A phenylalanine on one of the target's helices sits in the middle of this site, with nonpolar side chains nearby and several arginines and glutamates around them. The target is a GntR-family DNA-binding transcriptional regulator from Amycolatopsis, or possibly one domain of it, and the binder is a 65-residue minibinder that meets it with two helices. Every complex described here is a model, and every binding outcome is a prediction drawn from such models rather than a measurement.

The target sequence: MNLAARSGAAGATHVRNSLRRAIVTGDLVPGQRIVAAEVGTALGATRSCVRQALHELAAEGLIDRVRGSNARVRAVPIGEVVEILECRQVLDGLLAARAAVRATDEEHRRLRAAGNRLAAAAERGEPVECFRLGDELHDLVVGLSRHPTAAGIVSRLDARVARLRFRVSLRPGRLRDSAREHAAIVQAVAGRHPVAAERAAREHVRSLIAAIVGHHEKEPLC

The starting binder: MSKEEKEEKIKYIKNKAYDLLWSYFKYLVSLMKKGKITSKEADKAFKKFAKEVEKLKDEAIKKIL

That central residue is the target's Phe166. The binder's first helix reaches it with Trp22 and Phe25, and the second with Phe46. Each design makes one edit to the best design so far, which at first is the starting binder.

In our computational screen, tyrosine in place of the binder's Phe46 is predicted to weaken binding. The phenylalanine rests against the target's Pro127, Val128, Phe166 and Leu170, an entirely nonpolar patch. With tyrosine the model finds no dependable placement for the binder, so its contacts cannot be read. Plausibly the added hydroxyl lacks either room or a hydrogen-bonding partner. Phe46 stays.

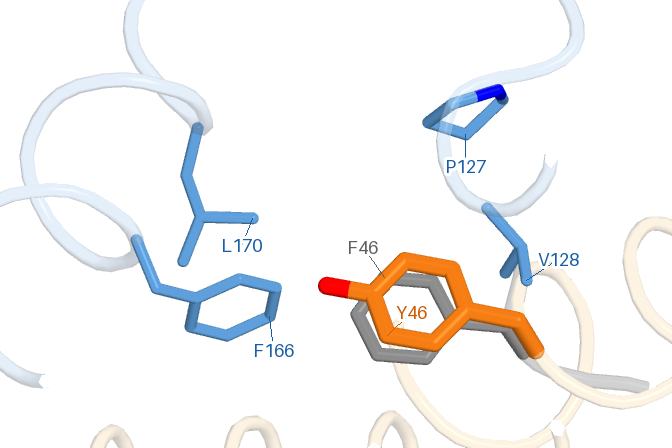
Tyrosine in place of Phe46 beside the target's Pro127, Val128, Phe166 and Leu170, with the old side chain gray, the new one orange and target residues blue. Each close-up shows one of several predicted models, with close polar atoms joined by dashes; the text counts only contacts that most of the models share.

The variant with histidine in place of Asp19, on the binder's first helix, is predicted to bind less strongly. Aspartate forms a salt bridge with the target's Arg163, whereas histidine leans on the target's Val29 and makes no such bridge. This design alone cannot tell us whether the cost comes from losing the charge or from fitting in a ring. The edit is dropped.

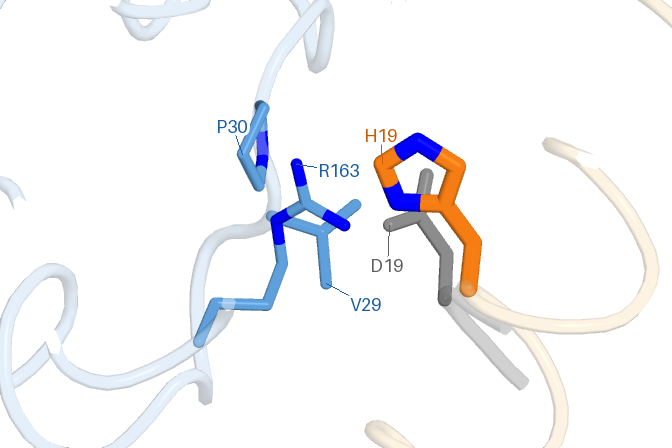
Histidine in place of Asp19, with the target's Val29, Pro30 and Arg163.

With glycine in place of the binder's Phe25, predicted binding suffers. The ring lies against the target's Val128, Phe131 and Phe166, while glycine only grazes Val128 and Phe166. Two other binder residues gain contacts, Ser23 by a hydrogen bond to the target's Gly26 backbone and Val29 against the target's Arg132, but these apparently cannot repay the lost nonpolar surface. Glycine also tends to loosen helices. Phe25 stays.

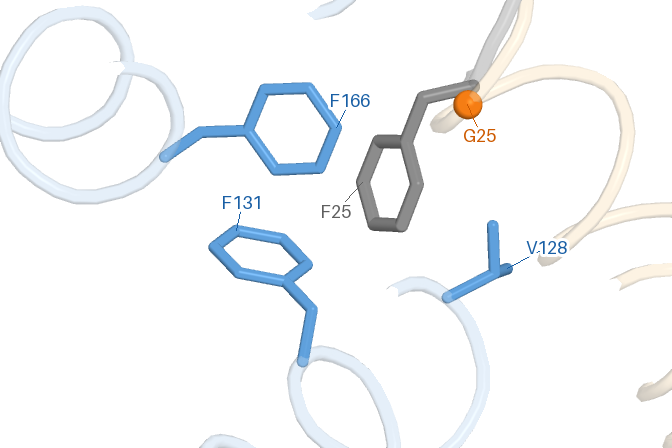
Glycine in place of Phe25, with the target's Val128, Phe131 and Phe166.

The expected effect of tryptophan in place of Phe25 is that binding gets weaker. The larger ring keeps the old partners, reaches the target's Arg132 and hydrogen-bonds to the backbone of Val128. The binder's Val29 now meets Arg132 too, and its Lys47 meets Pro127, but Phe46 loses touch with that proline. The bulk may be nudging the second helix out of place, a reminder that added contacts need not mean a better fit. The edit is dropped.

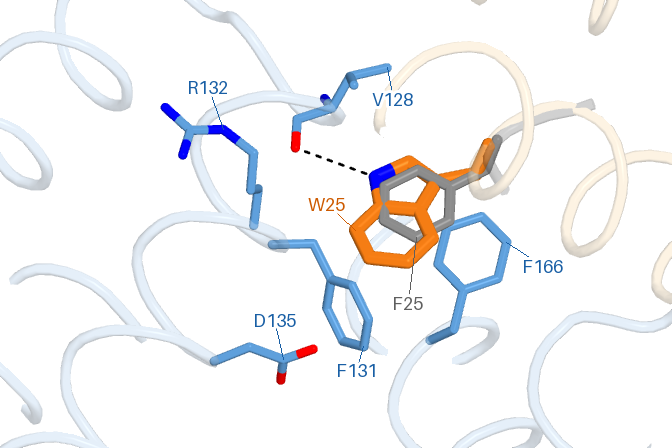
Tryptophan in place of Phe25, with the target's Val128, Phe131, Arg132, Asp135 and Phe166.

Threonine in place of Asp43, on the binder's second helix, is a predicted loss for binding. The aspartate sits against the target's Glu126 and Val128, so removing a charge next to a like charge might seem helpful. However, it also hydrogen-bonds to the backbone of Val128 and Glu129, and a carboxylate is well suited to accepting bonds from exposed backbone amides. Threonine probably cannot do this job as well, though its complex is too uncertain to inspect. Asp43 stays.

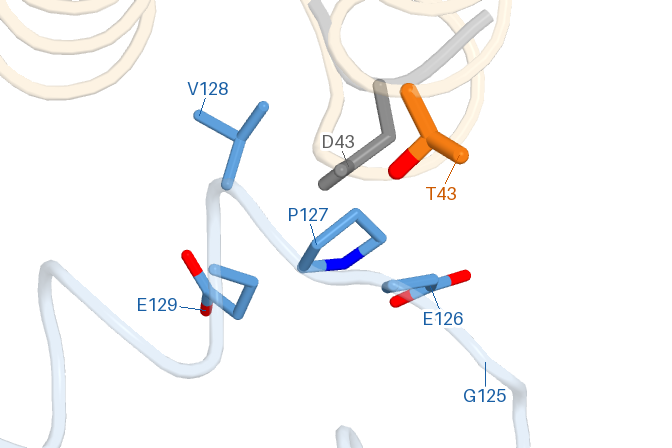
Threonine in place of Asp43, with the target's stretch from Gly125 to Glu129.

In the screen, tryptophan in place of the binder's Tyr18 is predicted to leave binding about unchanged. Either ring, projecting from the first helix, lies against the target's Arg167, and tryptophan extends to Leu170 as well. A flat aromatic face suits an arginine side chain, and tyrosine seems to supply enough of one. Tyr18 is kept.

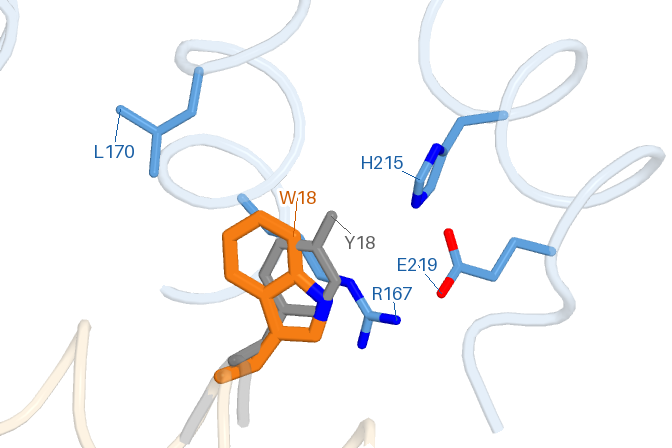
Tryptophan in place of Tyr18, with the target's Arg167, Leu170, His215 and Glu219.

The variant with lysine in place of the binder's Leu21 is expected to bind far less strongly. This first-helix leucine only brushes the target's Phe166 and Leu170, and the variant yields no reliable complex, so direct contacts explain little. Lysine may bring a charge into nonpolar surroundings, or disturb how the binder's own helices fit together. Leu21 stays.

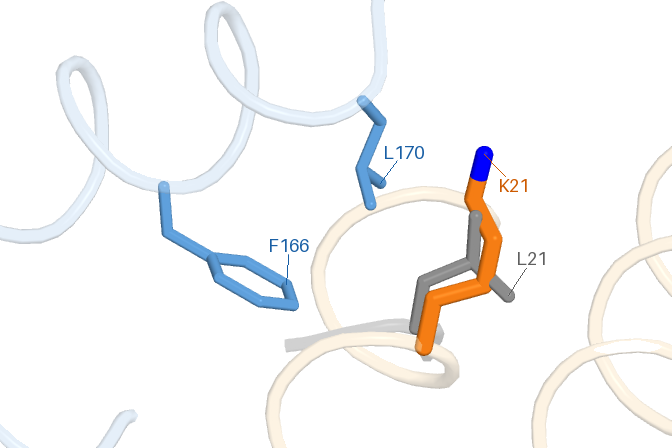
Lysine in place of Leu21, with the target's Phe166 and Leu170.

With arginine in place of the binder's Ser23, predicted binding improves. The serine has no consistent partner on the target, while arginine is long enough to reach from the first helix to Gly26, in a target loop. Next door, the binder's Trp22 gains a hydrogen bond to the backbone of the target's Val24. No salt bridge appears, so the benefit may come from reach and a better-seated neighbour. This becomes the best design so far.

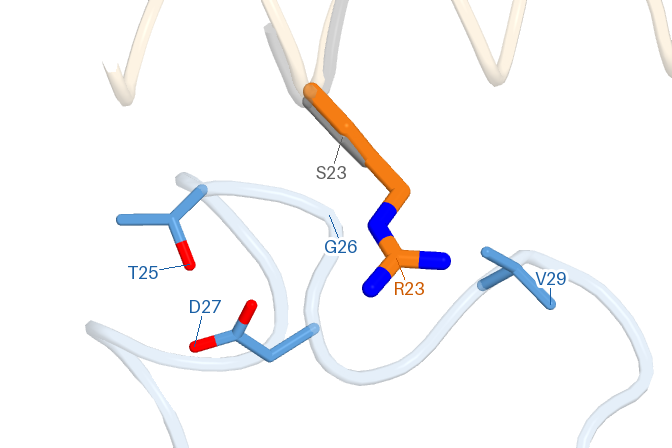
Arginine in place of Ser23, with the target's Thr25, Gly26, Asp27 and Val29.

The modelled effect of tyrosine in place of the binder's Lys26 is that binding gets neither stronger nor weaker. Both side chains rest on the target's Thr25. Around them, the binder's Asp19 picks up the target's Val29, and Trp22 gains the target's Thr25 and Gly26 but gives up Phe131, while Phe46 loses Pro127. These shifts may roughly cancel, and the edit is not carried forward.

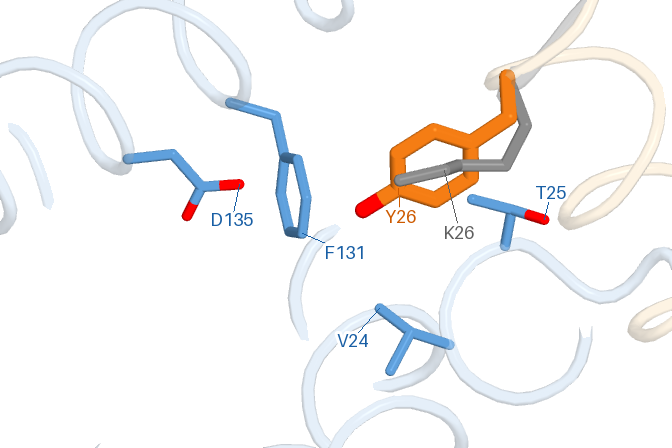
Tyrosine in place of Lys26, with the target's Val24, Thr25, Phe131 and Asp135.

Aspartate in place of the binder's Phe46 is a large predicted loss for binding. It removes the ring from among the target's Pro127, Val128, Phe166 and Leu170, and no trustworthy arrangement of the chains emerges. Burying a carboxylate means stripping away its water, and these side chains offer nothing in return. As with tyrosine, the patch seems to resist a polar group. Phe46 stays.

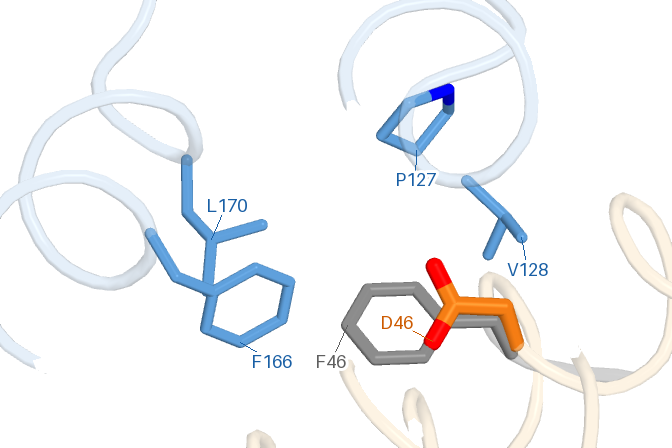
Aspartate in place of Phe46, laid onto the earlier design's pose, with the target's Pro127, Val128, Phe166 and Leu170.

In the screen, tyrosine in place of the binder's Phe25 is predicted to strengthen binding. The ring keeps its contacts with the target's Val128, Phe131 and Phe166 and adds a hydrogen bond to the backbone of Arg132. Set beside glycine and tryptophan, this suggests a space sized for a single ring, with a polar partner at its far end for the hydroxyl. With Arg23 and Tyr25, this is now the best design so far.

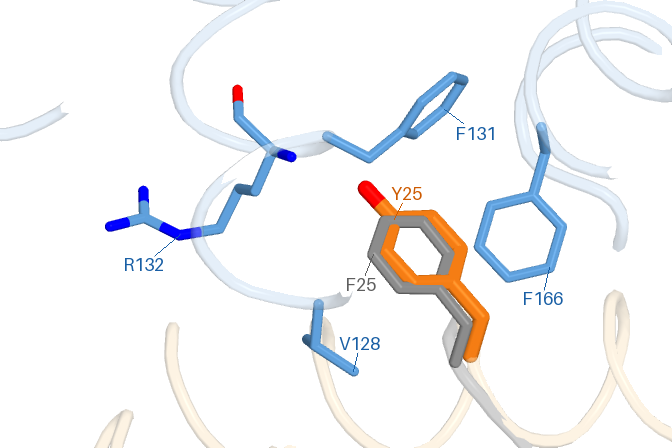
Tyrosine in place of Phe25, with the target's Val128, Phe131, Arg132 and Phe166.

The variant with lysine in place of the binder's Glu54 is predicted to bind about as strongly. Neither side chain makes lasting contact with the target from this part of the second helix, which is presumably why even a charge reversal passes unnoticed. Glu54 is kept.

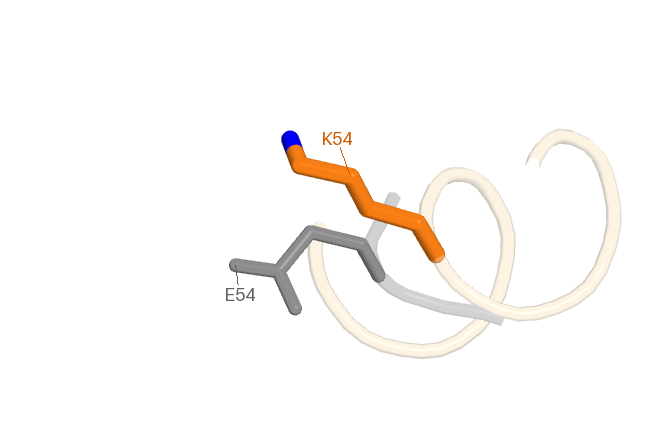
Lysine in place of Glu54, with no target residue near enough to be drawn.

With lysine in place of the binder's Ser39, predicted binding suffers badly. The small serine, on the second helix, sits against the target's Glu129. Lysine also touches that glutamate, but forms no salt bridge and brings its positive charge close to the target's Arg124. Repulsion, perhaps with crowding, is a reasonable explanation, and a new contact between the binder's Tyr18 and the target's Leu170 does not rescue it. Ser39 stays.

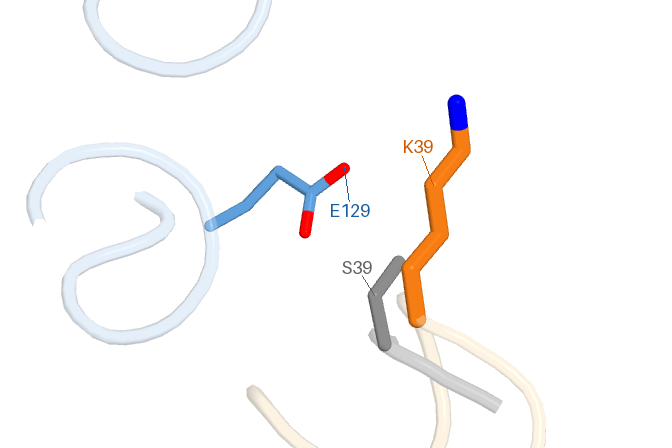
Lysine in place of Ser39, with the target's Glu129.

The expected effect of tryptophan in place of the binder's Lys26 is that binding gets stronger. Its partner is still the target's Thr25. Elsewhere the binder actually loses hydrogen bonds, from Lys11 to the target's Cys222 backbone and from Tyr18 to Glu219, along with the contact between its Val29 and the target's Arg132. The contacts therefore do not explain the gain. Perhaps the double ring covers the threonine more fully than lysine or tyrosine can. Trp26 joins Arg23 and Tyr25 in the best design so far.

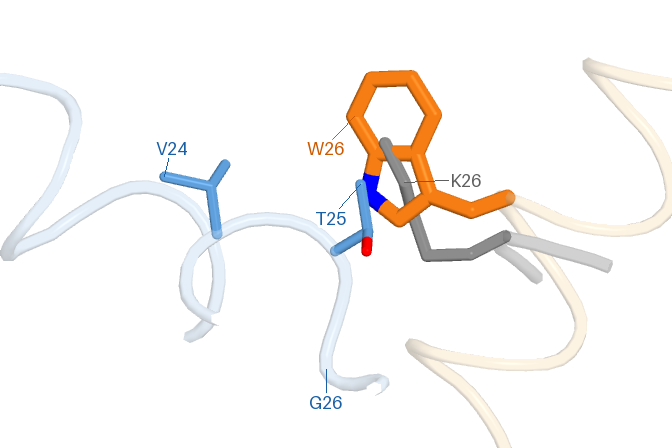
Tryptophan in place of Lys26, with the target's Val24, Thr25 and Gly26.

Histidine in place of the binder's Lys47 is predicted to be roughly binding-neutral. From the second helix, lysine hydrogen-bonds to the backbone of the target's Gly125, while the shorter histidine holds on to nothing in the target. A bond made by a flexible side chain at the rim competes with water and may be worth little. Lys47 is kept.

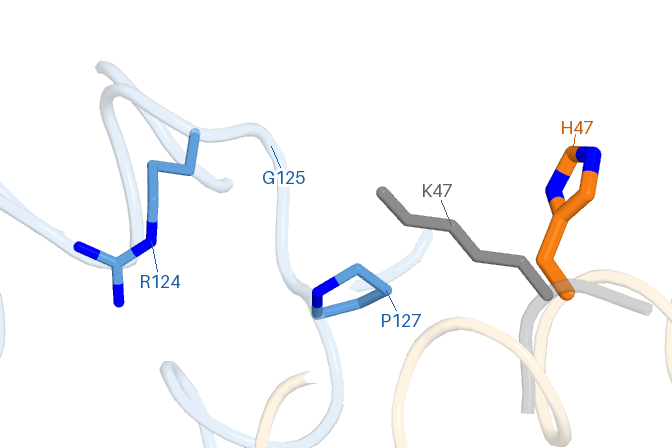
Histidine in place of Lys47, with the target's Arg124, Gly125 and Pro127.

In the screen, leucine in place of the binder's Val29 is predicted to leave binding much as it is. Valine, on the first helix, just skims the target's Arg132. Leucine settles against it, and the binder's Lys47 gains a contact with the target's Pro127. These peripheral additions seem too modest to matter, and the edit is not carried forward.

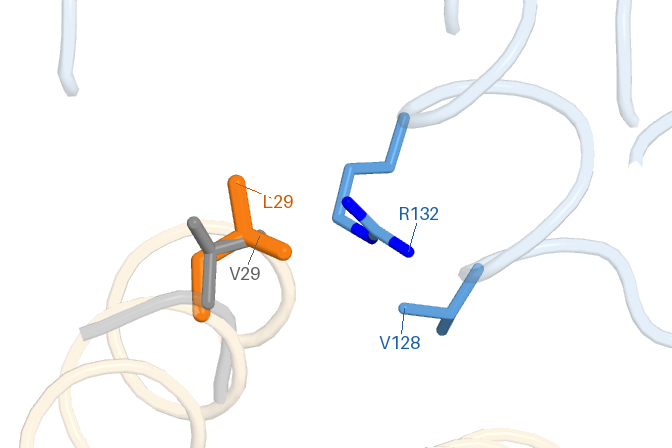
Leucine in place of the binder's Val29, with the target's Val128 and Arg132.

The variant with leucine in place of the binder's Phe46 is expected to bind less strongly. Leucine keeps the target's Val128 but loses Pro127, Phe166 and Leu170. Being nonpolar is apparently not enough: taken with tyrosine and aspartate, this suggests the patch needs both the breadth of a ring and freedom from polar groups. Phe46 stays.

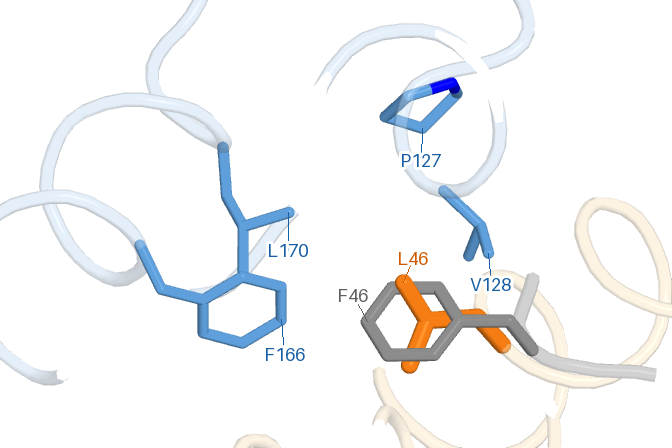
Leucine in place of Phe46, with the target's Pro127, Val128, Phe166 and Leu170.

With alanine in place of the binder's Asp19, predicted binding is essentially unaffected. Aspartate here touches the target's Val29 and forms the salt bridge with Arg163, and alanine hardly reaches either. The bridge thus seems dispensable, so histidine's earlier cost more likely reflects an awkward ring than a missing charge, although that edit was made in the starting binder. Asp19 is kept.

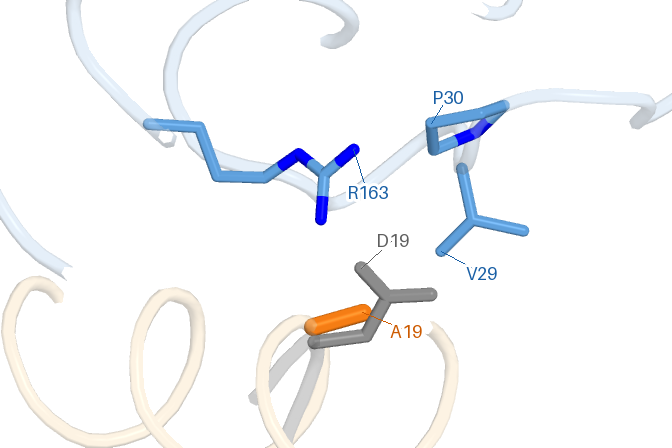
Alanine in place of Asp19, with the target's Val29, Pro30 and Arg163.

The best design overall carries Arg23, Tyr25 and Trp26. It is predicted to bind far more strongly than the starting binder, and its interface is modelled with confidence.

The final binder: MSKEEKEEKIKYIKNKAYDLLWRYYWYLVSLMKKGKITSKEADKAFKKFAKEVEKLKDEAIKKIL

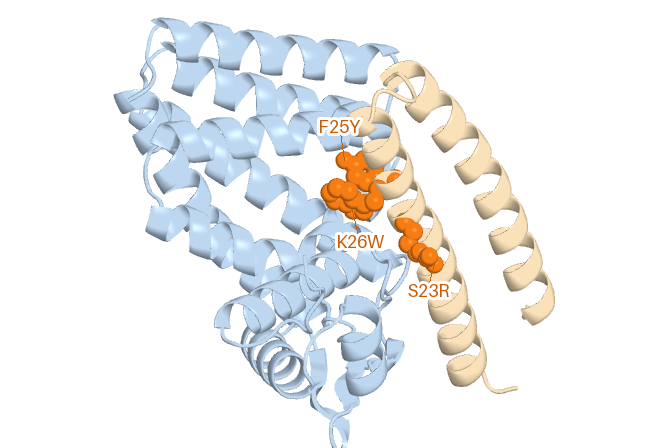
The whole final complex, with the target pale blue, the binder pale orange and the side chains that differ from the start as orange spheres.

The predictions favor a binder that gathers aromatic rings around the target's Phe166, each matched to its space. Binder position 46 prefers phenylalanine against the target's Pro127, Val128, Phe166 and Leu170. Position 25 prefers tyrosine, which covers Val128, Phe131 and Phe166 and bonds to the Arg132 backbone. The binder's Trp22 also lies in this core, though no edit tests it. Beside the core, the predictions favor arginine at position 23 reaching the target's Gly26, tryptophan at 26 over the target's Thr25, and aspartate at 43 holding the backbone of Val128 and Glu129. Leucine is best left at 21 and serine at 39.

The models advise against polar or smaller side chains at binder position 46, glycine or tryptophan at 25, threonine at 43, histidine at 19, and lysine at 21 or 39. They leave more freedom at 18, 29, 47 and 54, and allow alanine at 19, where the edits tried make little difference to predicted binding.